Mutational analysis of a nanobody against a bacterial ABM domain protein

The target was a bacterial protein containing an ABM (antibiotic biosynthesis monooxygenase) domain. The site comprised strand residues near both ends of its chain, a loop residue and an adjoining helical surface.

Target sequence: MVVLAVTWIAKAGQEAEVTSIFSKLTEASRQEPGCVAFQVHRHKTEALRFFIYEEYKDDAALEAHRATAHFLQYARKELPRVADRVEGVVYEPLG

Starting nanobody sequence: QGQLVESGGGLVQPGGSLRLSCADAGDDFSSYVMAWYRQAPGKERELVARIFKSGRTEYADFVKGRFTISRDNAKSTLYLQMNSLKPEDTAMYYCARIYWDTYGDEPDYWGQGTRVTVSA

Backbone model:
């Protein structure tokens, strides 16, 4: 089990487009056989700050996620035009 | 893929200024988060500043407004303007690039470093 915690900050005025892109990425990512969880959160008071919680069965599942058409289109191509990824940290679960 | 070459280090008195440069001979410079790190003798390498693809900047707390990171994508060059230098700024300074969607914020690779010495 591999846990990933990701933070993106949208460019000013782009939070609606960022939300739309995340909706598409979420839908497709949840259909991956190795994706255990994929949940996007907006910060309660910072409207431009988004947090993504991700879980994959193993490292190979995480690598497969990064090779998908939806990751390449939404995470690598579309999101960087309207947001910065300011953190991406890998964890292992305790228990 | 590409090499990072730092320059601009040297010996300077306390309160002085230096401008570090880092030329990236690789392709696709504009696709990376660029960063400056430093390592003083006997210490771990530490982040000084980073600049994102959008131009957003982040600085270590010890910088306290004394340093400015910038990039020139047309010249594939990263800069660090260092003002109000202190003896504790003495270190080897490294240019680094991080593919922007790398996990753990680990740099793809490092330059060779340029030495900054701040002493009377």
């Amino acid at each position: 089990m591999v846990v990933l915690a990701v933070t993106w900050i949208a460019k000013a005025g782009q939070e609606a487009e960022v939300t739309s892109i995340f909706s598409k990425l979420t839908e497709a990512s949840r259909q991956e056989p190795g994706c255990v969880a994929f949940q996007v959160h907006r910060h309660k008071t910072e409207a431009l700050r988004f947090f993504i919680y991700e879980e994959y069965k193993d490292d190979a599942a995480l690598e497969a996620h990064r090779a998908t058409a939806h990751f390449l289109q939404y995470a690598r191509k579309e999101l960087p035009r309207v947001a910065d990824r300011v953190e991406g940290v890998v964890y292992e679960p305790l228990g | 893929q590409g090499q990072l070459v730092e320059s601009g280090g040297g010996l300077v008195q306390p309160g002085g200024s230096l401008r570090l440069s880092c030329a990236d001979a690789g392709d696709d410079f504009s696709s990376y988060v660029m960063a400056w790190y430093r390592q003083a003798p006997g210490k771990e390498r530490e982040l000084v500043a980073r600049i994102f693809k959008s131009g957003r900047t982040e600085y270590a707390d010890f910088v306290k407004g004394r340093f400015t990171i910038s990039r020139d994508n047309a010249k594939s060059t990263l800069y660090l303007q260092m003002n109000s230098l202190k003896p504790e700024d003495t270190a080897m300074y490294y240019c680094a690039r991080i593919y922007w969607d790398t996990y753990g914020d680990e740099p793809d690779y490092w330059g060779q470093g340029t030495r900054v010495t701040v002493s009377a």

All structures, and all gains, losses and neutral effects, were computational estimates rather than measurements. Each mutant was made from the parent, meaning the best nanobody up to that point, and compared with it. The starting nanobody could not be placed reliably on the target.

Modelling of Ser54Thr in CDR2 with Tyr99Asp, Thr102Ser and Gly104Asp in CDR3 indicated improved binding. A defined complex emerged in which Thr54 lay against target Lys11 and Asp84, hydrogen bonding to the latter through both backbone and side chain. Ser102 and Asp104 made backbone hydrogen bonds to target Arg85 and Gly88, respectively, and Asp99 grazed target Arg76. The added negative charge may have suited this arginine-rich site, although no single mutation could be credited. This mutant became the parent.

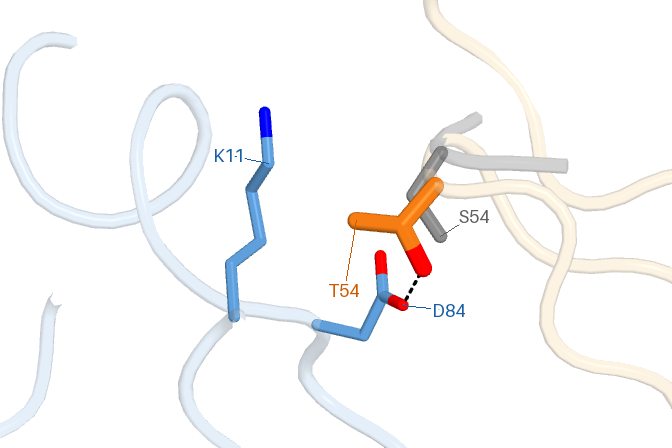
Ser54Thr beside target Lys11 and Asp84, with the old side chain in gray, the new one in orange and target residues in blue. These views use one predicted model apiece and draw its polar contacts as dashes; the description keeps to bonds found in a majority of the models.

The Lys53Ile mutant was predicted to bind better. In CDR2, Lys53 had only brushed target Pro80 and Asp84, whereas Ile53 formed a backbone hydrogen bond to Asp84. Nanobody Asp101 also came to rest against target Phe71. Because the new bond used the main chain, isoleucine probably helped indirectly, by settling the loop or removing a positive charge near a basic surface. The mutation was carried forward.

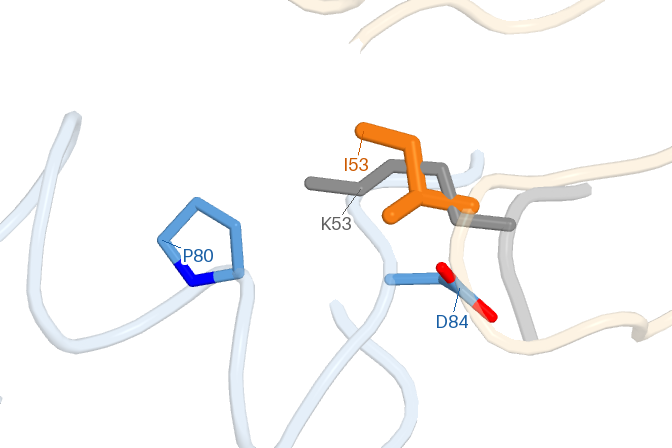
Lys53Ile with target Pro80 and Asp84.

In silico, Tyr103His left affinity about the same. Both rings at this CDR3 position packed against target Leu62, Arg66 and Val90. Histidine added a hydrogen bond to target Glu63, while nanobody Ser102 lost its backbone bond to target Arg85, so the changes may have offset each other. The parent was kept.

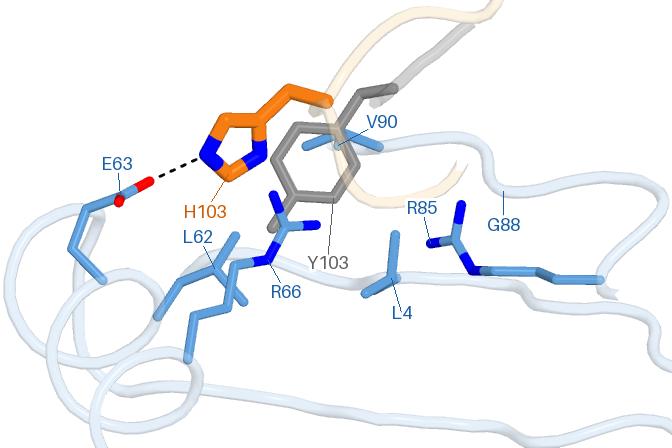
Tyr103His among target residues including Leu62, Glu63, Arg66 and Val90.

The combination of Arg56Tyr, Glu58Val, Asp99Trp and Ser102Tyr appeared highly detrimental to predicted binding, and no reliable complex was obtained. In the parent, CDR2 residues Arg56 and Glu58 had rested on target Ile9 and skimmed target Val86, respectively. Asp99 had by then formed a salt bridge with target Arg76, and Ser102 had bonded to target Arg85. Losing the charge pair or crowding CDR3 with aromatic rings could explain the result. None of the mutations was retained.

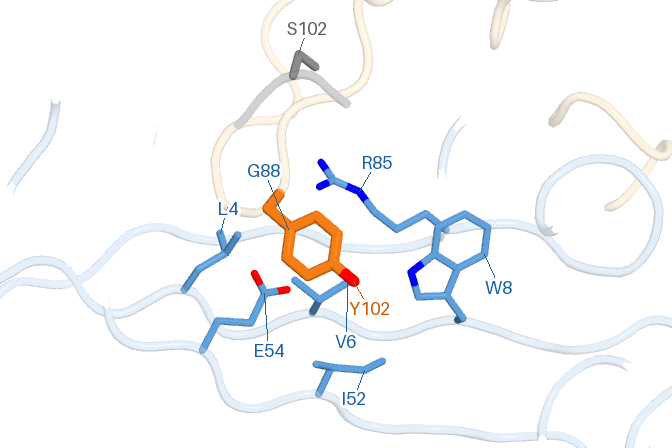
Ser102Tyr superimposed on the parent's pose, with target residues including Trp8, Arg85 and Gly88.

For Arg50Glu with Asp99Arg, the model indicated severely impaired binding. Arg50 in CDR2 had hydrogen bonded to the backbone of target Val86, and Asp99 had paired with target Arg76. With both charges reversed, the nanobody had no well-defined position. Repulsion between Arg99 and target Arg76 was a plausible contributor, and the parent stood.

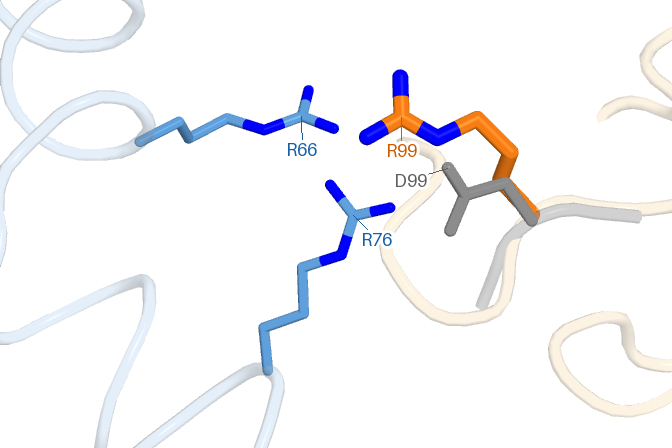
Asp99Arg with target Arg66 and Arg76.

The mutant carrying Phe52His and Asp105Gln was predicted to bind far worse and could not be placed with confidence. Phe52 in CDR2 had covered target Asp84 and Val86, while Asp105 in CDR3 had made only marginal contact with target Val86 and Glu87. Exchanging a hydrophobic ring for a smaller, polar one therefore seemed the likelier cause, though it was not tested alone. Both mutations were discarded.

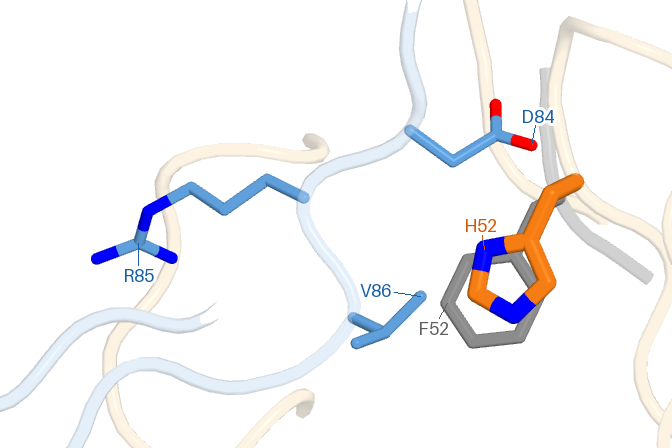
Phe52His with target Asp84, Arg85 and Val86.

In silico, Trp100Asp lowered affinity sharply. Trp100 in CDR3 had nestled among target Trp8, Ala75, Arg76, Pro80 and Arg85, spanning the helical and strand parts of the site, with a backbone hydrogen bond to Arg85. The mutant gave no credible complex, presumably because a short, charged side chain could not replace the broad nonpolar face of the indole. Tryptophan was retained.

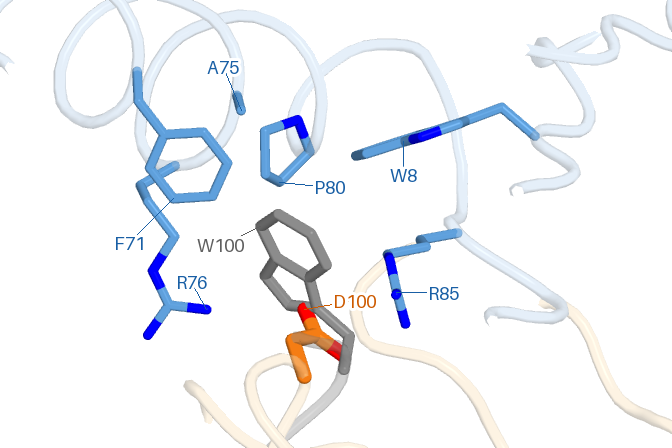
Trp100Asp with target Trp8, Phe71, Ala75, Arg76, Pro80 and Arg85.

Tyr103Lys appeared detrimental to computed binding. Lysine kept the tyrosine's contacts with target Arg66 and Val90 but lost that with Leu62. It formed a salt bridge with target Glu63, and nanobody Asp105 gained another with target Arg85. However, the lysine's positive charge lay close to target Arg66, and this repulsion, along with loss of the ring, may have outweighed the new pairs. The parent was unchanged.

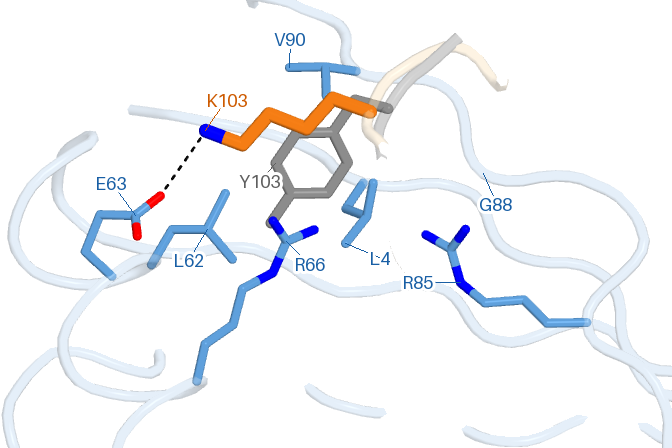
Tyr103Lys among target residues including Leu62, Glu63, Arg66 and Val90.

Modelling of Phe52Asp with Thr54Tyr indicated greatly impaired binding, with no dependable placement of the nanobody. Both original residues had packed against target Asp84, to which Thr54 had also hydrogen bonded. Asp52 could have repelled that carboxylate, and tyrosine may have been too large for the space beside target Lys11. Neither mutation was kept.

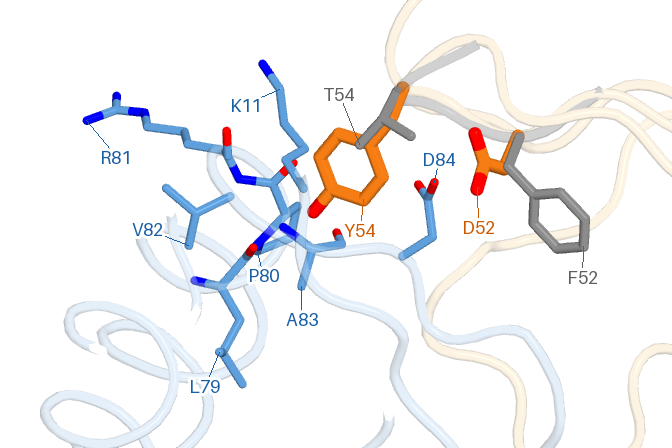
Thr54Tyr and Phe52Asp superimposed on the parent's pose, with target residues including Lys11, Pro80, Ala83 and Asp84.

The mutant combining Tyr103His and Asp105Leu was predicted to bind better. Whereas Tyr103 had touched target Leu62, Arg66 and Val90, His103 lay along the strand at target Val89 and Val90 and hydrogen bonded to the Val90 backbone. Leu105, like the aspartate before it, scarcely reached the target. Nanobody Arg50 lost its bond to target Val86, and nanobody Asp101 its contact with target Phe71. Since Tyr103His alone had been neutral, the gain seemed to depend on Asp105Leu, perhaps because it let the histidine reposition. This mutant became the parent.

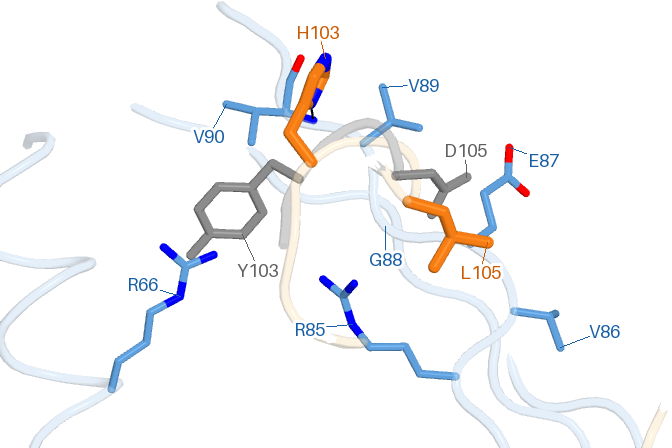
Tyr103His and Asp105Leu with target Arg66 and the stretch from Arg85 to Val90.

In silico, Ile53Leu, Ser102Phe, Asp104Ser and Leu105Gln together lowered affinity greatly. Leu53 kept the backbone bond to target Asp84 and added packing against target Pro80, but CDR3 loosened. Phe102 and Ser104 made only glancing contacts in place of the backbone bonds to target Arg85 and Gly88, and Gln105 made no lasting contact. Nanobody Asp101 lost its salt bridges to target Arg66 and Arg85, and His103 its bond to target Val90. These losses probably outweighed the added packing, and the mutant was dropped.

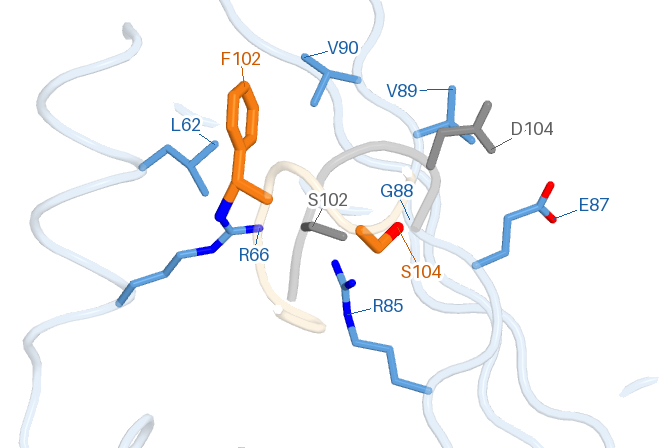
Ser102Phe and Asp104Ser with target residues including Arg66, Arg85, Gly88 and Val89.

The paired reversions Thr54Ser and His103Tyr appeared strongly detrimental to modelled binding. Ser54 preserved the hydrogen bonds to target Asp84 but lacked threonine's packing against target Lys11, Ala83 and Asp84, suggesting a role for the methyl group. Tyr103 contacted target Leu4, Leu62, Arg66 and Val90 without bonding to the Val90 backbone. Elsewhere in the nanobody, Ile53 lost its bond to target Asp84, and Asp101 gained a backbone bond to target Arg66 but lost its salt bridge with target Arg85. The two effects could not be separated, and the parent was kept.

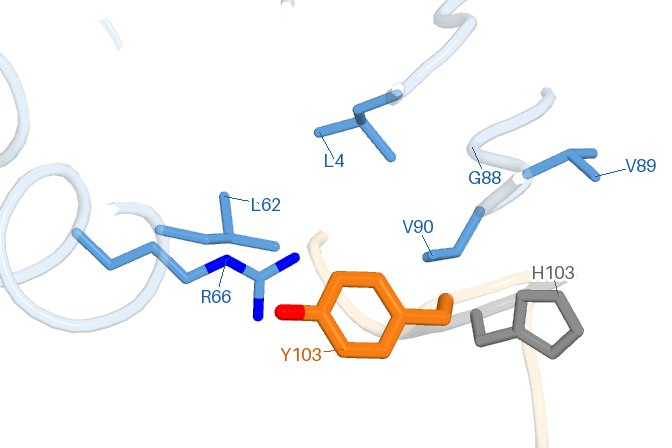
His103Tyr with target Leu4, Leu62, Arg66, Gly88, Val89 and Val90.

For Ile53Lys, Thr54Ser, Asp99Tyr and Ser102Thr, the model indicated much weaker binding and gave no trustworthy complex. The replaced residues had held target Asp84 from CDR2 and target Arg76 and Arg85 from CDR3. Tyrosine could not reproduce the Asp99 salt bridge, and disturbing both loops at once may have left too little to orient the nanobody. The mutant was not carried forward.

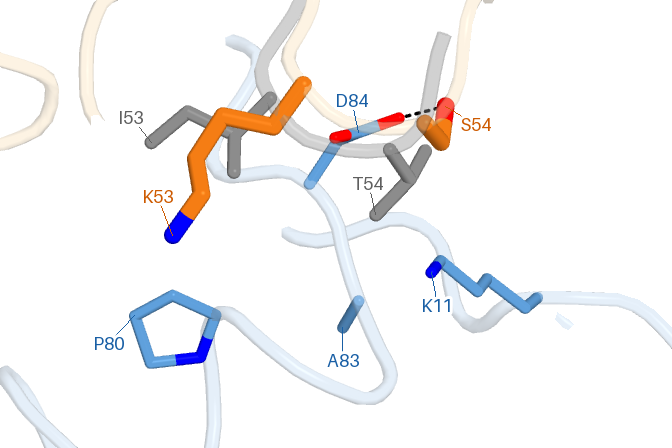
Thr54Ser and Ile53Lys with target Lys11, Pro80, Ala83 and Asp84.

The His103Val mutant was predicted to bind far worse. Histidine had packed against target Val89 and Val90 and bonded to the Val90 backbone, whereas valine merely grazed target Gly88 and Val90. Nanobody Asp104 also lost its packing against target Val89. Although the surface was hydrophobic, valine apparently lacked the reach and the side-chain hydrogen bond that histidine supplied. Histidine stayed.

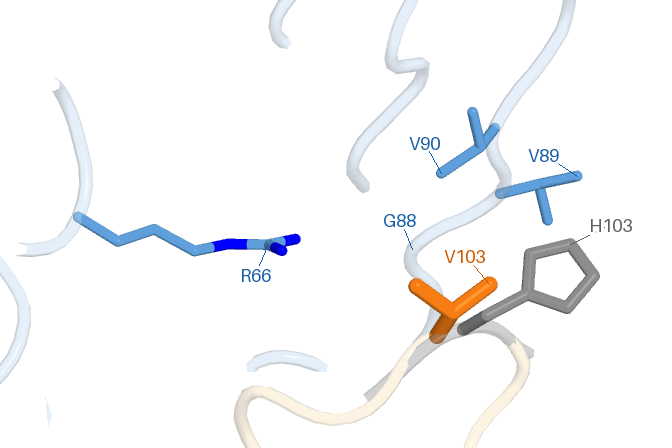
His103Val with target Arg66, Gly88, Val89 and Val90.

In silico, the combination of Phe52Tyr, Trp100Tyr, His103Trp and Leu105Phe reduced affinity severely. Tyr52 kept the phenylalanine's contacts, and Tyr100 kept most of the tryptophan's while adding hydrogen bonds to the backbone of target Ala75 and Arg76. Trp103 lay against target Leu4, Arg66, Gly88 and Val90, and Phe105 against target Val86. However, the bond from position 103 to target Val90 disappeared, as did nanobody Asp104's backbone pairing with target Gly88 and its packing against Val89. The added bulk may have displaced CDR3 from the strand. The parent was retained.

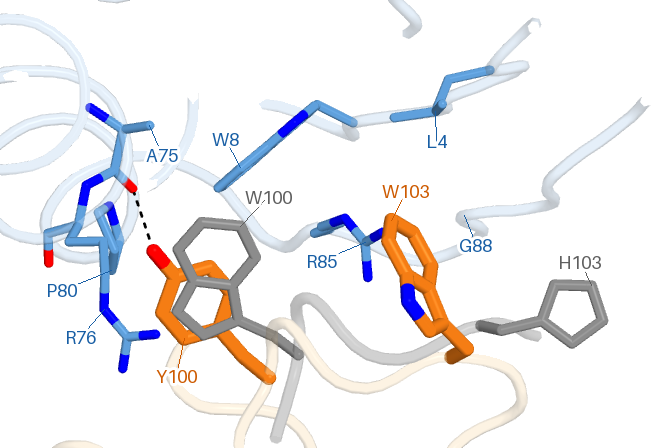
Trp100Tyr and His103Trp with target residues including Leu4, Trp8, Ala75, Arg76 and Gly88.

Ile53Val with Ser102Gly appeared highly detrimental to predicted binding. The two positions kept their backbone bonds to target Asp84 and Arg85, so their own contacts did not explain the result. Nanobody Asp101, however, lost its salt bridges to target Arg66 and Arg85, and His103 its packing against target Val89. Glycine may have made CDR3 too flexible, although an effect of Val53 could not be excluded. Neither mutation was adopted.

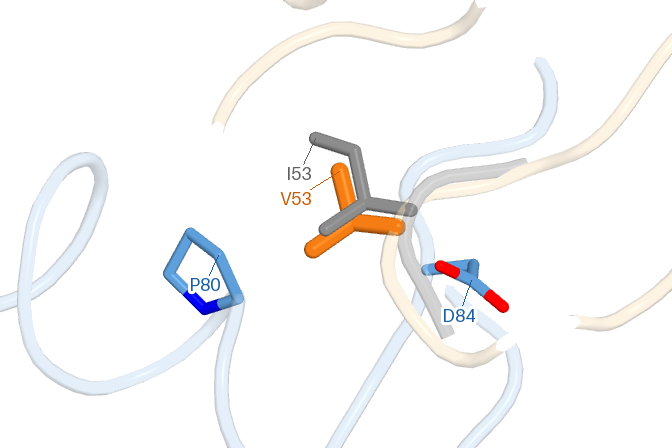
Ile53Val with target Pro80 and Asp84.

The best design overall carried Lys53Ile, Ser54Thr, Tyr99Asp, Thr102Ser, Tyr103His, Gly104Asp and Asp105Leu. It was predicted to bind far better than the starting nanobody, and its interface was modelled with moderate confidence.

Final nanobody sequence: QGQLVESGGGLVQPGGSLRLSCADAGDDFSSYVMAWYRQAPGKERELVARIFITGRTEYADFVKGRFTISRDNAKSTLYLQMNSLKPEDTAMYYCARIDWDSHDLEPDYWGQGTRVTVSA

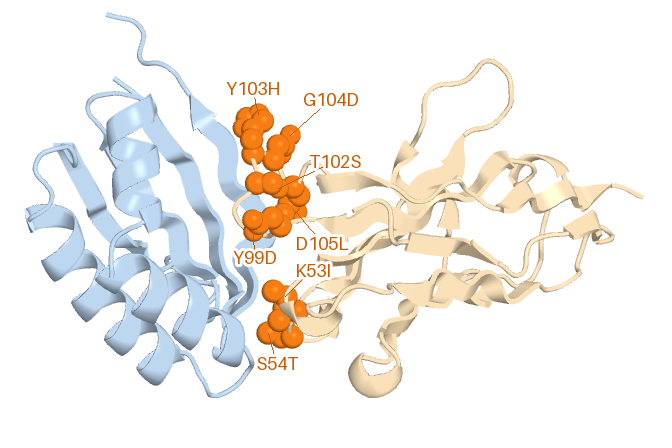
The final complex, with the target in pale blue, the nanobody in pale orange and side chains that differ from the start as orange spheres.

Overall, the predictions favored a binder that followed the target strand from Asp84 to Val90 with hydrogen bonds, many involving backbone atoms. In CDR2, they favored hydrophobic Phe52 over target Val86, isoleucine rather than lysine at position 53, and Thr54 to both pack and bond at target Asp84, with Arg56 resting on target Ile9. In CDR3, they favored the large Trp100 ring between helix and strand, flanked by acidic Asp99 and Asp101 facing the cluster of target Arg66, Arg76 and Arg85. Small Ser102, the hydrogen-bonding ring of His103 and Asp104 continued along the strand, with Leu105 apparently helping indirectly.

Single mutations argued against aspartate at nanobody position 100 and against lysine or valine at 103. Combined mutations argued, less specifically, against polar replacements for Phe52, loss of the acid at 99, and glycine or bulky residues at 102. Added contacts did not improve predicted binding when they came at the expense of the backbone pairing with target Gly88 or the salt bridges of nanobody Asp101.